# Tuning a nanobody against a Vibrio TolA domain

The surface this nanobody covers combines exposed β-strand backbone, a neighboring helix and a few loops. It belongs to a cell envelope integrity protein from Vibrio mediterranei that contains a TolA C-terminal domain. All structures and outcomes here are computed from models of the complex, not measured.

Target sequence: MRSIFFVALLIVSHSVSSQLESVESDVVKFGTIYTLIITNQLNVRGKYNGQNCKINLRLMDAGLNMQVKGVNIIDGFPSPHNTLCREALKVIASLEGLPKSDSAEVNSLLTNLNLTIVPE

Starting nanobody: QVQLVESGGGLVQAGGSLRLSCAASGYTDSILKVGWFRQAPGKEREGVAAMEVGSGSTLYADSVKGRFTISRDKGKNTVYLQMDSLKPEDTATYYCAALALESTDRIDLHWGQGTQVTVSS

Predicted complex (target, then binder):
């Protein structure tokens, strides 16, 4: 009786852990895609050398895509007020929308992301 | 703060027209983009139309393209959504939204209260 209980508990625990790892992996993938979309729209070559910008990006699921709900600067090098950060806010405000996952669970986690923008 | 007030919703028969208005007040010079979203019962809120304030560039959902028109009056304080050839599927609460620069470090989306549009078959 005790051995059957341990096997059932282990199976449930393993399944939940595997799903959480898959969801977390997909969230990282979309975060990378969003960062690439933003950096591609920044005209970055030769302009922002040595800078970075850490942002909090807030999105809402709008059916066909993710829409920008808000963004704020968390930090930046050499300063959170650097040129890269200012231009990143402008690019984000002009986005038509961002791609979303087929998974509603993944999309719910894409609503609040911390991203680091680096110009290369 | 930016404040948004919608008006112009109502009941209309299929094939009819309505014009929604969104009056913006407060620090309206901070507004970067304005738009309209809608939400039907049991569905997620979806983007309908948007306009960038600086360029005047517009964007429409495929489901409304050619039927709906976003515009802004010359005084920059009122945004309109002209809705023509209305279908029962357009029945929803319509929300005005504005993406505004709150500070040099922050941009946030502001919402109106919503106005109901009901299209009868």
């Amino acid at each position: 009786m005790r051995s059957i209980f341990f096997v059932a508990l282990l199976i449930v625990s393993h399944s939940v852990s595997s799903q959480l790892e898959s969801v977390e992996s997909d969230v990282v993938k979309f975060g990378t895609i969003y960062t690439l979309i933003i950096t591609n729209q920044l005209n970055v070559r030769g302009k922002y050398n040595g800078q970075n910008c850490k942002i909090n990006l807030r999105l809402m699921d709008a059916g066909l895509n993710m829409q920008v709900k808000g963004v704020n600067i968390i930090d930046g090098f050499p300063s959170p007020h650097n040129t890269l950060c200012r231009e990143a806010l402008k690019v984000i405000a002009s986005l038509e929308g961002l791609p979303k996952s087929d998974s509603a669970e993944v999309n719910s986690l894409l609503t609040n992301l911390n991203l680091t923008i680096v110009p290369e | 703060q930016v404040q948004l007030v919608e008006s112009g919703g109502g009941l209309v028969q299929a094939g009819g027209s309505l014009r929604l208005s969104c009056a913006a007040s407060g620090y309206t010079d901070s507004i970067l983009k304005v738009g309209w979203f809608r939400q039907a019962p049991g569905k997620e809120r979806e983007g309908v139309a948007a306009m960038e304030v600086g360029s005047g560039s517009t964007l429409y959902a495929d489901s409304v393209k050619g039927r709906f028109t976003i515009s802004r009056d010359k005084g920059k304080n009122t945004v309109y959504l002209q809705m023509d050839s209305l279908k029962p599927e357009d029945t929803a609460t319509y929300y005005c939204a504005a993406l505004a620069l709150e500070s040099t470090d922050r941009i946030d989306l502001h919402w109106g209260q919503g106005t109901q549009v009901t299209v009868s078959s």

Numbering runs sequentially along each chain, without an antibody scheme. The binder's CDR3 loop pairs with the target strand from K69 to I73, CDR1 and CDR2 meet the end of the helix around target A93, and the framework rests on target M60 and Q67. Each round swaps binder residues in the parent sequence, the best design so far.

## Round 1: Position 99

What does L to I at position 99, in CDR3, do?

Result: The swap is predicted to destabilize the complex greatly. Either side chain touches target A93, but binder K33 loses its hydrogen bond to the A93 backbone and binder R45 leaves target M60. Isoleucine branches nearer the backbone, which may unsettle its neighbors in this setting.

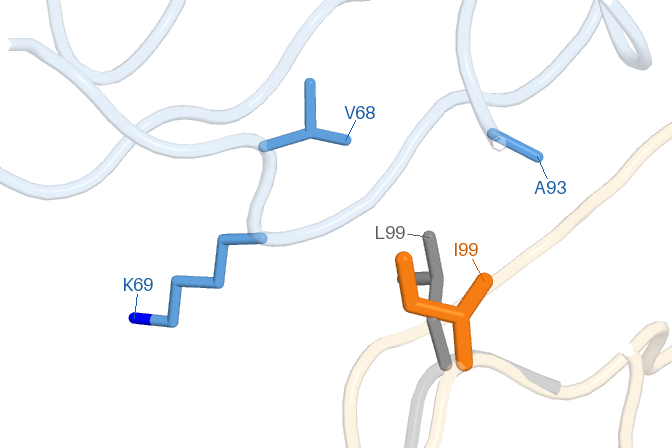
L to I at position 99 beside target V68, K69 and A93, with the old side chain gray, the new one orange and the target blue. Dashes in these pictures mark polar contacts in a single prediction; a bond that most other predictions lack is treated as absent in the text.

## Round 2: Positions 59, 99 and 106

What about L to I at position 59 in CDR2, with L to F at 99 and R to S at 106 in CDR3?

Result: The trio scores far below the parent sequence, with no reliable binding pose. The original residues touch target E96, A93 and N72, respectively. Phenylalanine may crowd the helix, but the swaps cannot be judged separately.

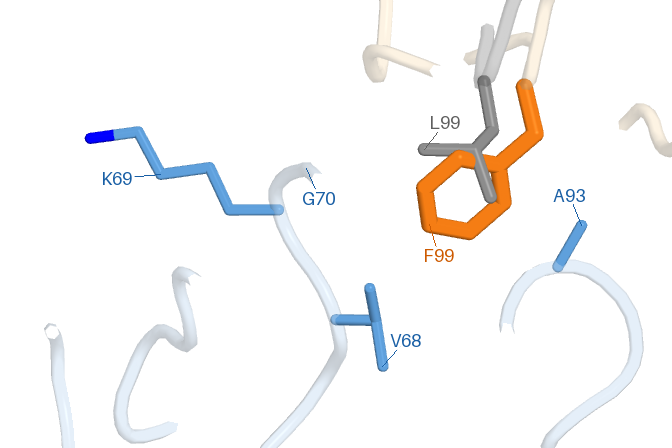
L to F at position 99 near target V68, K69, G70 and A93.

## Round 3: Positions 99, 101, 104 and 105

How does CDR3 take L to I at position 99, L to Y at 101, T to P at 104 and D to E at 105?

Result: The set is expected to enhance affinity and becomes the parent sequence. Binder Y101 packs against target L89, where leucine had no steady contact. The longer E105 keeps aspartate's bonds to target I73 and H81 and adds packing on H81. Binder P104 only grazes L89, while I99 stays on target A93. No single swap can claim the gain yet, but I99, costly alone, is tolerated in this company.

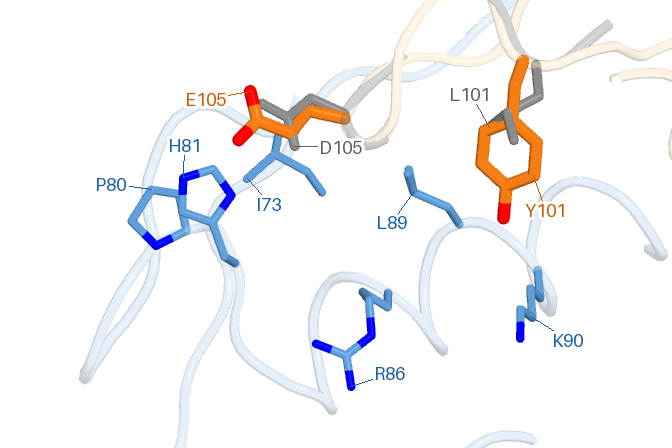
D to E at position 105 and L to Y at 101, with target I73, H81, R86 and L89.

## Round 4: Position 57

Does S to E at position 57, in CDR2, matter?

Result: Predicted affinity is essentially unchanged, and the parent sequence stays. Neither residue holds a contact with the target, so the new charge apparently has no partner.

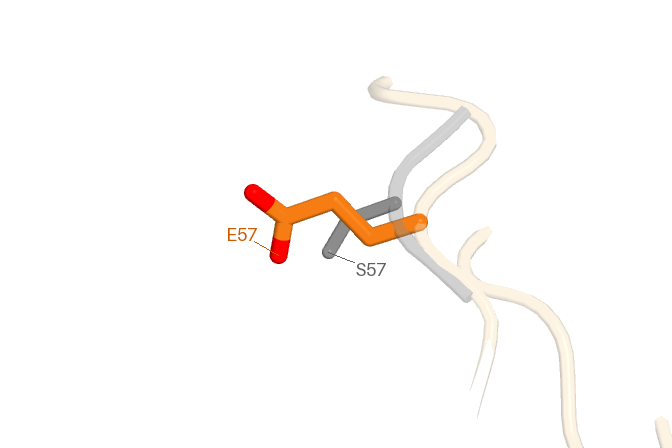
S to E at position 57, with no target residue near enough to draw.

## Round 5: Position 108

What follows from D to T at position 108, in CDR3?

Result: The calculation strongly disfavors it. Aspartate forms a salt bridge with target R58, whereas neutral threonine merely brushes target K69 and G70. The lost charge pair is the likely cause, especially as binder R106 puts another positive charge near R58.

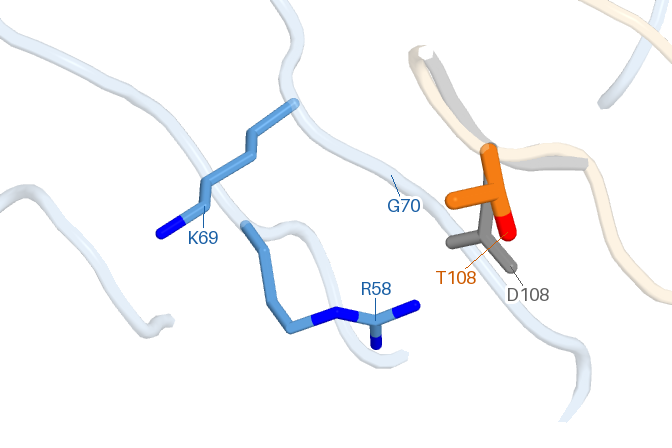
D to T at position 108 beside target R58, K69 and G70.

## Round 6: Position 59

How does L to R at position 59, in CDR2, fare?

Result: It scores level with the parent sequence and is not kept. Arginine preserves the packing on target E96 and adds a salt bridge to it. An exposed charge pair may barely repay the cost of shedding water.

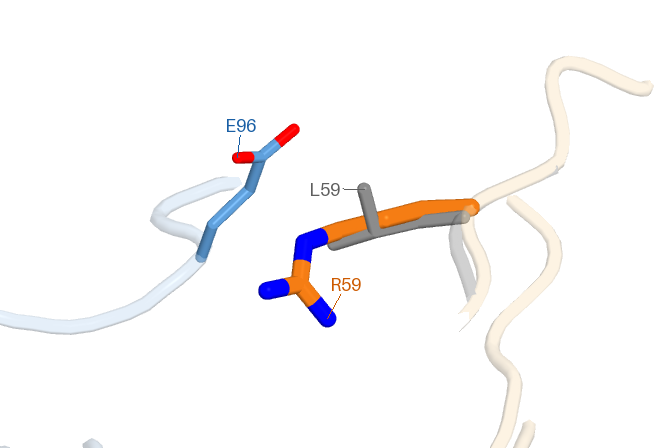
L to R at position 59 next to target E96.

## Round 7: Position 101

What happens with Y to L at position 101, restoring the original CDR3 residue?

Result: This swap is expected to reduce affinity sharply. Leucine hardly reaches target L89, and binder E105 loses its hydrogen bond and packing with target H81. This isolates tyrosine as an important part of round 3. Its ring probably both covers the helix and steadies the loop.

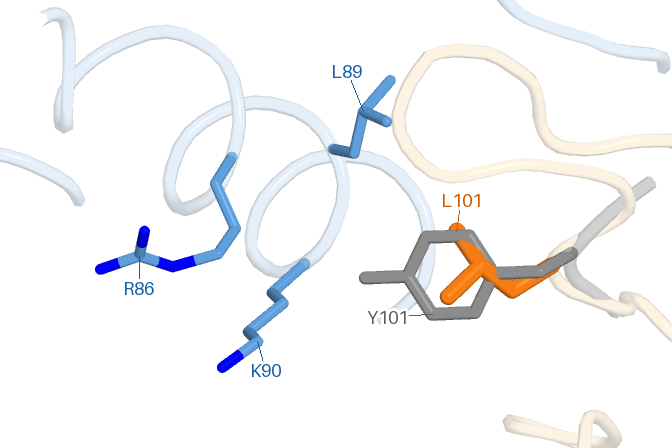
Y to L at position 101 with target R86, L89 and K90.

## Round 8: Positions 33, 34, 99 and 106

What comes of K to Y at position 33 and V to M at 34 in CDR1, plus I to L at 99 and R to W at 106 in CDR3?

Result: The variant scores far below the parent sequence and finds no convincing pose. Binder K33 had bonded to the backbone of target A93 and L95, and R106 had rested on target N72. Lysine suits the carbonyl oxygens exposed at a helix end, so its loss is a plausible but unproven culprit.

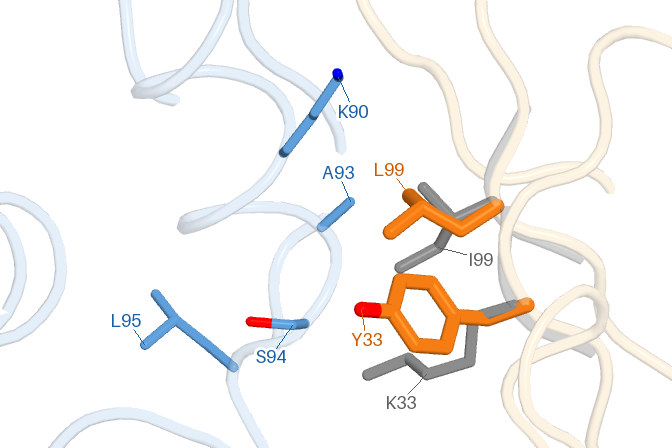
K to Y at position 33 and I to L at 99, overlaid on the parent's pose near target K90, A93, S94 and L95.

## Round 9: Positions 32, 33, 104 and 109

How about L to P at position 32 and K to S at 33 in CDR1, with P to L at 104 and L to R at 109 in CDR3?

Result: These swaps are heavily disfavored by the calculation, which gives no dependable pose. Serine lacks the reach and charge of binder K33, and proline could distort CDR1 where L32 meets target A93. Arginine replaces a leucine lying against the similarly positive target K69. Any of these could contribute.

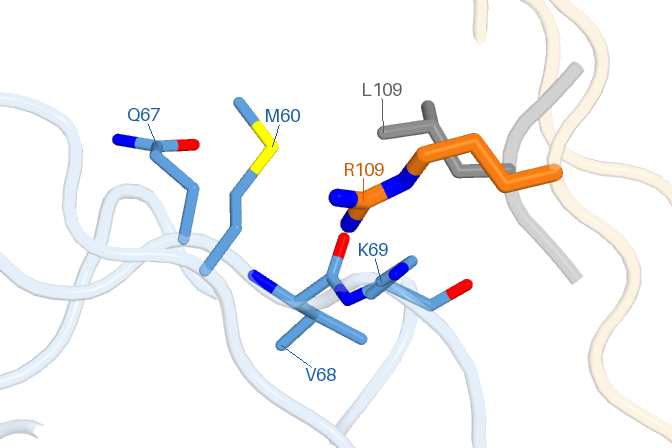
L to R at position 109, overlaid on the parent's pose near target M60, Q67, V68 and K69.

## Round 10: Positions 52, 104 and 107

What is the effect of E to Y at position 52 in CDR2, with P to V at 104 and I to Y at 107 in CDR3?

Result: A large drop in affinity is predicted, and the pose is uncertain. Binder E52 and P104 only skim the target, but I107 pairs with the backbone of target V71 and nestles between V71 and A93. Tyrosine may be too large there, though it is not tested alone.

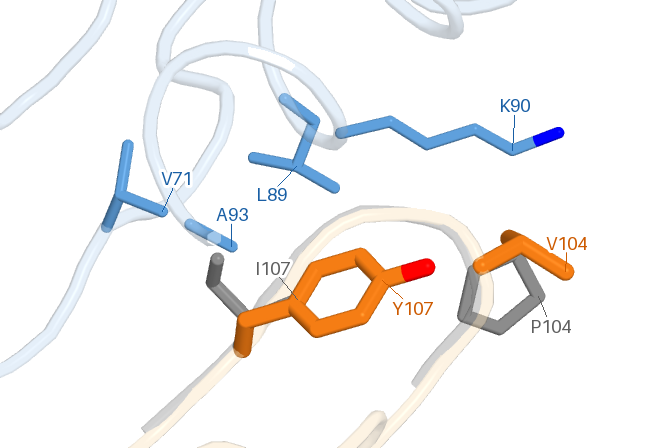
I to Y at position 107 and P to V at 104, near target V71, L89, K90 and A93.

## Round 11: Position 32

What does L to F at position 32, in CDR1, change?

Result: It is predicted to destabilize the complex considerably. The ring still touches target A93, but binder K33 loses its bond to target L95 and binder F37 leaves target M60. The extra bulk may shift how the nanobody sits.

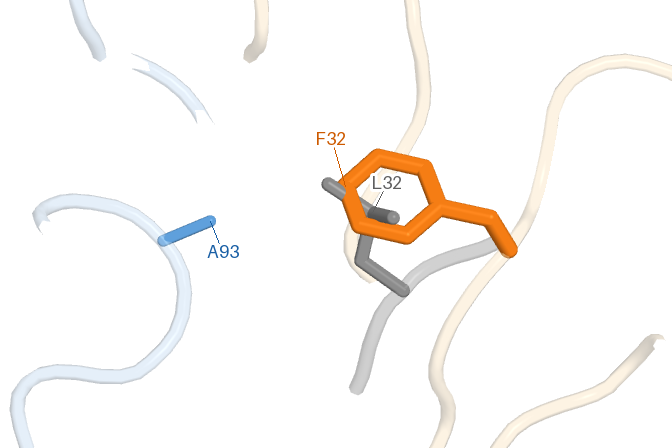
L to F at position 32 beside target A93.

## Round 12: Position 34

Does V to I at position 34, in CDR1, make a difference?

Result: The swap scores above the parent sequence and is carried forward. Neither residue steadily touches the target, so contacts do not explain the gain. Improved packing inside the nanobody is one possibility.

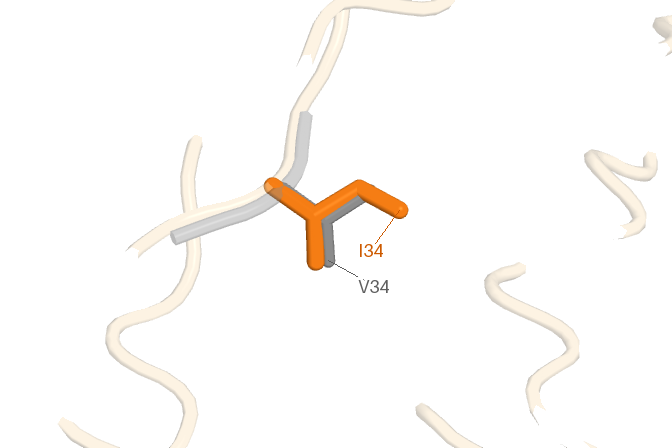
V to I at position 34, with no target residue in drawing range.

## Round 13: Positions 52, 54 and 57

How does CDR2 respond to E to I at position 52, G to S at 54 and S to E at 57?

Result: The calculation favors this trio, which joins the parent sequence. Binder I52 packs on target S94 as glutamate did, perhaps more comfortably without a charge to bury. Binder S54 and E57 make no lasting contact, while I99 gains target V68 and I107 gains target L89. E57 alone was neutral in round 4, which points toward the other swaps without separating them.

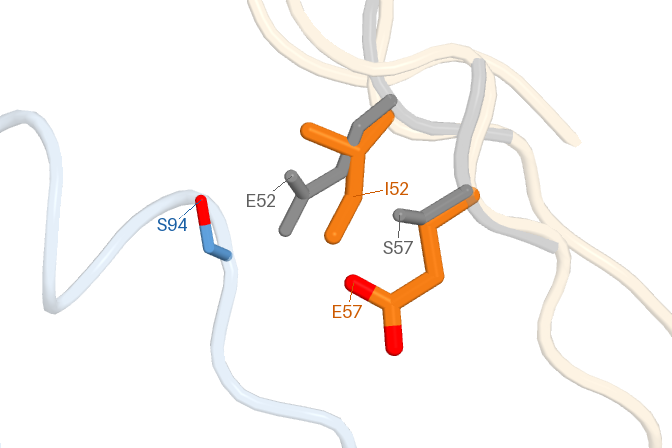
E to I at position 52 and S to E at 57, with target S94.

## Round 14: Positions 32, 59 and 109

What results from L to V at positions 32 in CDR1 and 59 in CDR2, with L to Y at 109 in CDR3?

Result: Affinity is expected to fall steeply. The valines still touch target A93 and E96, and tyrosine keeps the backbone bond to target K69 while adding packing on V68. These contacts do not account for the drop.

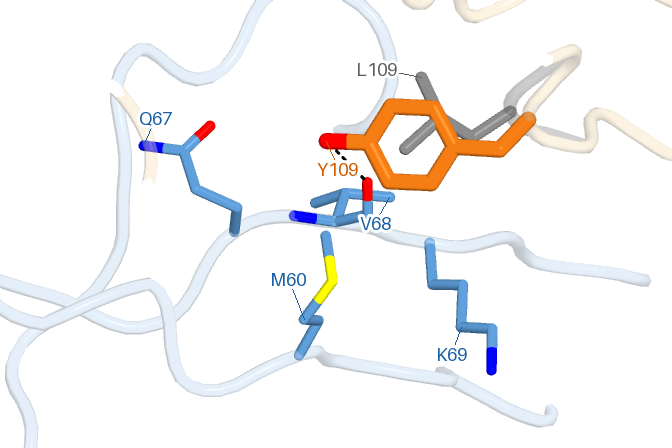
L to Y at position 109 near target M60, Q67, V68 and K69.

## Round 15: Position 104

What about P to L at position 104, in CDR3, on its own?

Result: The calculation shows no clear preference, so proline stays. Both residues just graze target L89, suggesting a tolerant position. This swap is therefore unlikely to explain round 9 by itself.

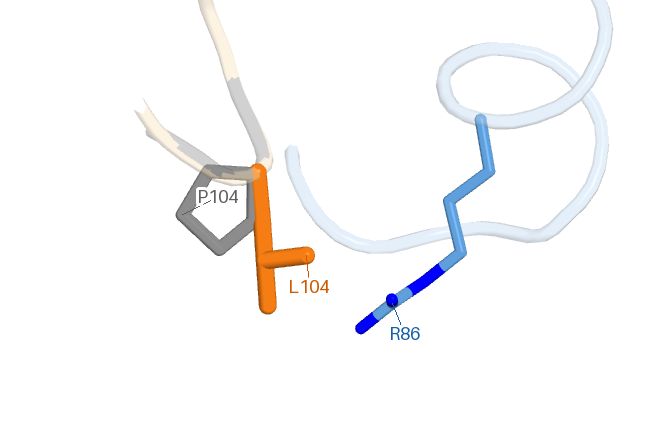
P to L at position 104 near target R86.

## Round 16: Positions 33, 99 and 108

How do K to N at position 33 in CDR1, and I to A at 99 and D to E at 108 in CDR3, work together?

Result: They score far below the parent sequence. Asparagine bonds to the backbone of target A93 instead of L95, and glutamate keeps the salt bridge to target R58. Alanine gives up the packing on target V68 and A93, and binder Y101 slips off target L89. The lost hydrophobic contact is a reasonable suspect, though no swap is isolated.

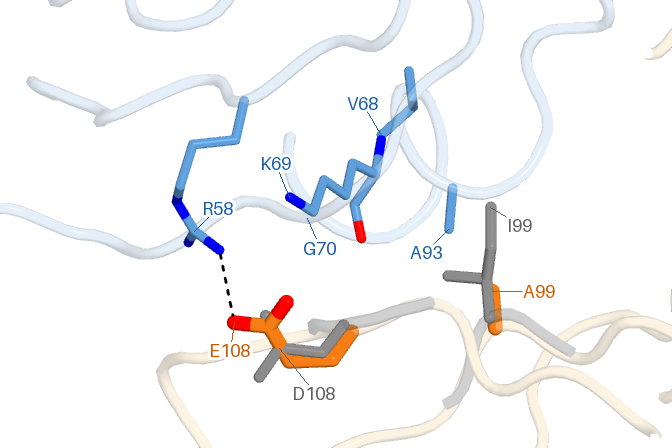
D to E at position 108 and I to A at 99, with target R58, V68, K69 and A93.

## Round 17: Positions 32, 59 and 108

What happens with L to F at position 32 in CDR1, L to V at 59 in CDR2 and D to E at 108 in CDR3?

Result: The combination is expected to reduce affinity. Binder F32 touches target K90 as well as A93, V59 stays on target E96, and E108 still pairs with target R58. However, binder E44, I52 and Y101 lose their packing on target G63, S94 and L89, respectively. As in round 11, the larger ring may shift the fit, but the other swaps could share responsibility.

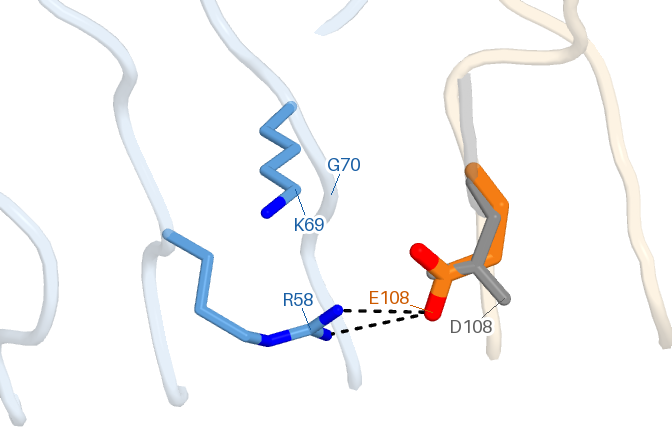
D to E at position 108 beside target R58, K69 and G70.

## What this target wants

The best design comes from round 13 and scores far above the start, with a confidently predicted interface. Its new residues are I34, I52, S54, E57, I99, Y101, P104 and E105.

Final nanobody: QVQLVESGGGLVQAGGSLRLSCAASGYTDSILKIGWFRQAPGKEREGVAAMIVSSGETLYADSVKGRFTISRDKGKNTVYLQMDSLKPEDTATYYCAAIAYESPERIDLHWGQGTQVTVSS

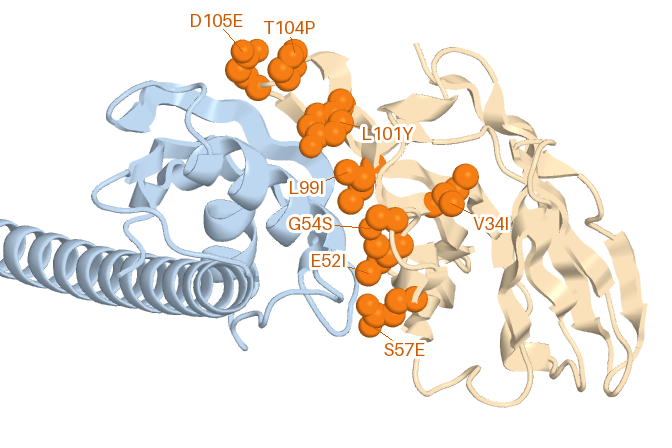
The final complex, with the target pale blue, the binder pale orange and the changed side chains as orange spheres.

The predictions favor a CDR3 whose positions 105, 107 and 109 pair with the target backbone at I73, V71 and K69. The clearest side-chain preferences are an acid at binder 108 for target R58 and tyrosine at binder 101 over target L89. With less direct evidence, they favor aliphatic residues at binder 99 and 107 between strand and helix, and glutamate at 105 for target H81.

At the helix end, the favored binder has L32 against target A93, K33 bonding to the target backbone and I52 on target S94. Isoleucine at 34 helps without a steady contact, and the framework continues to cover target M60 and Q67. Binder positions 57, 59 and 104 tolerate the single swaps tried.

The calculations argue against removing the charge at 108, returning to leucine at 101 or placing phenylalanine at 32. Replacing K33, shrinking 99 to alanine and putting rings at 99, 107 or 109 also call for caution, though these appear only in disfavored combinations.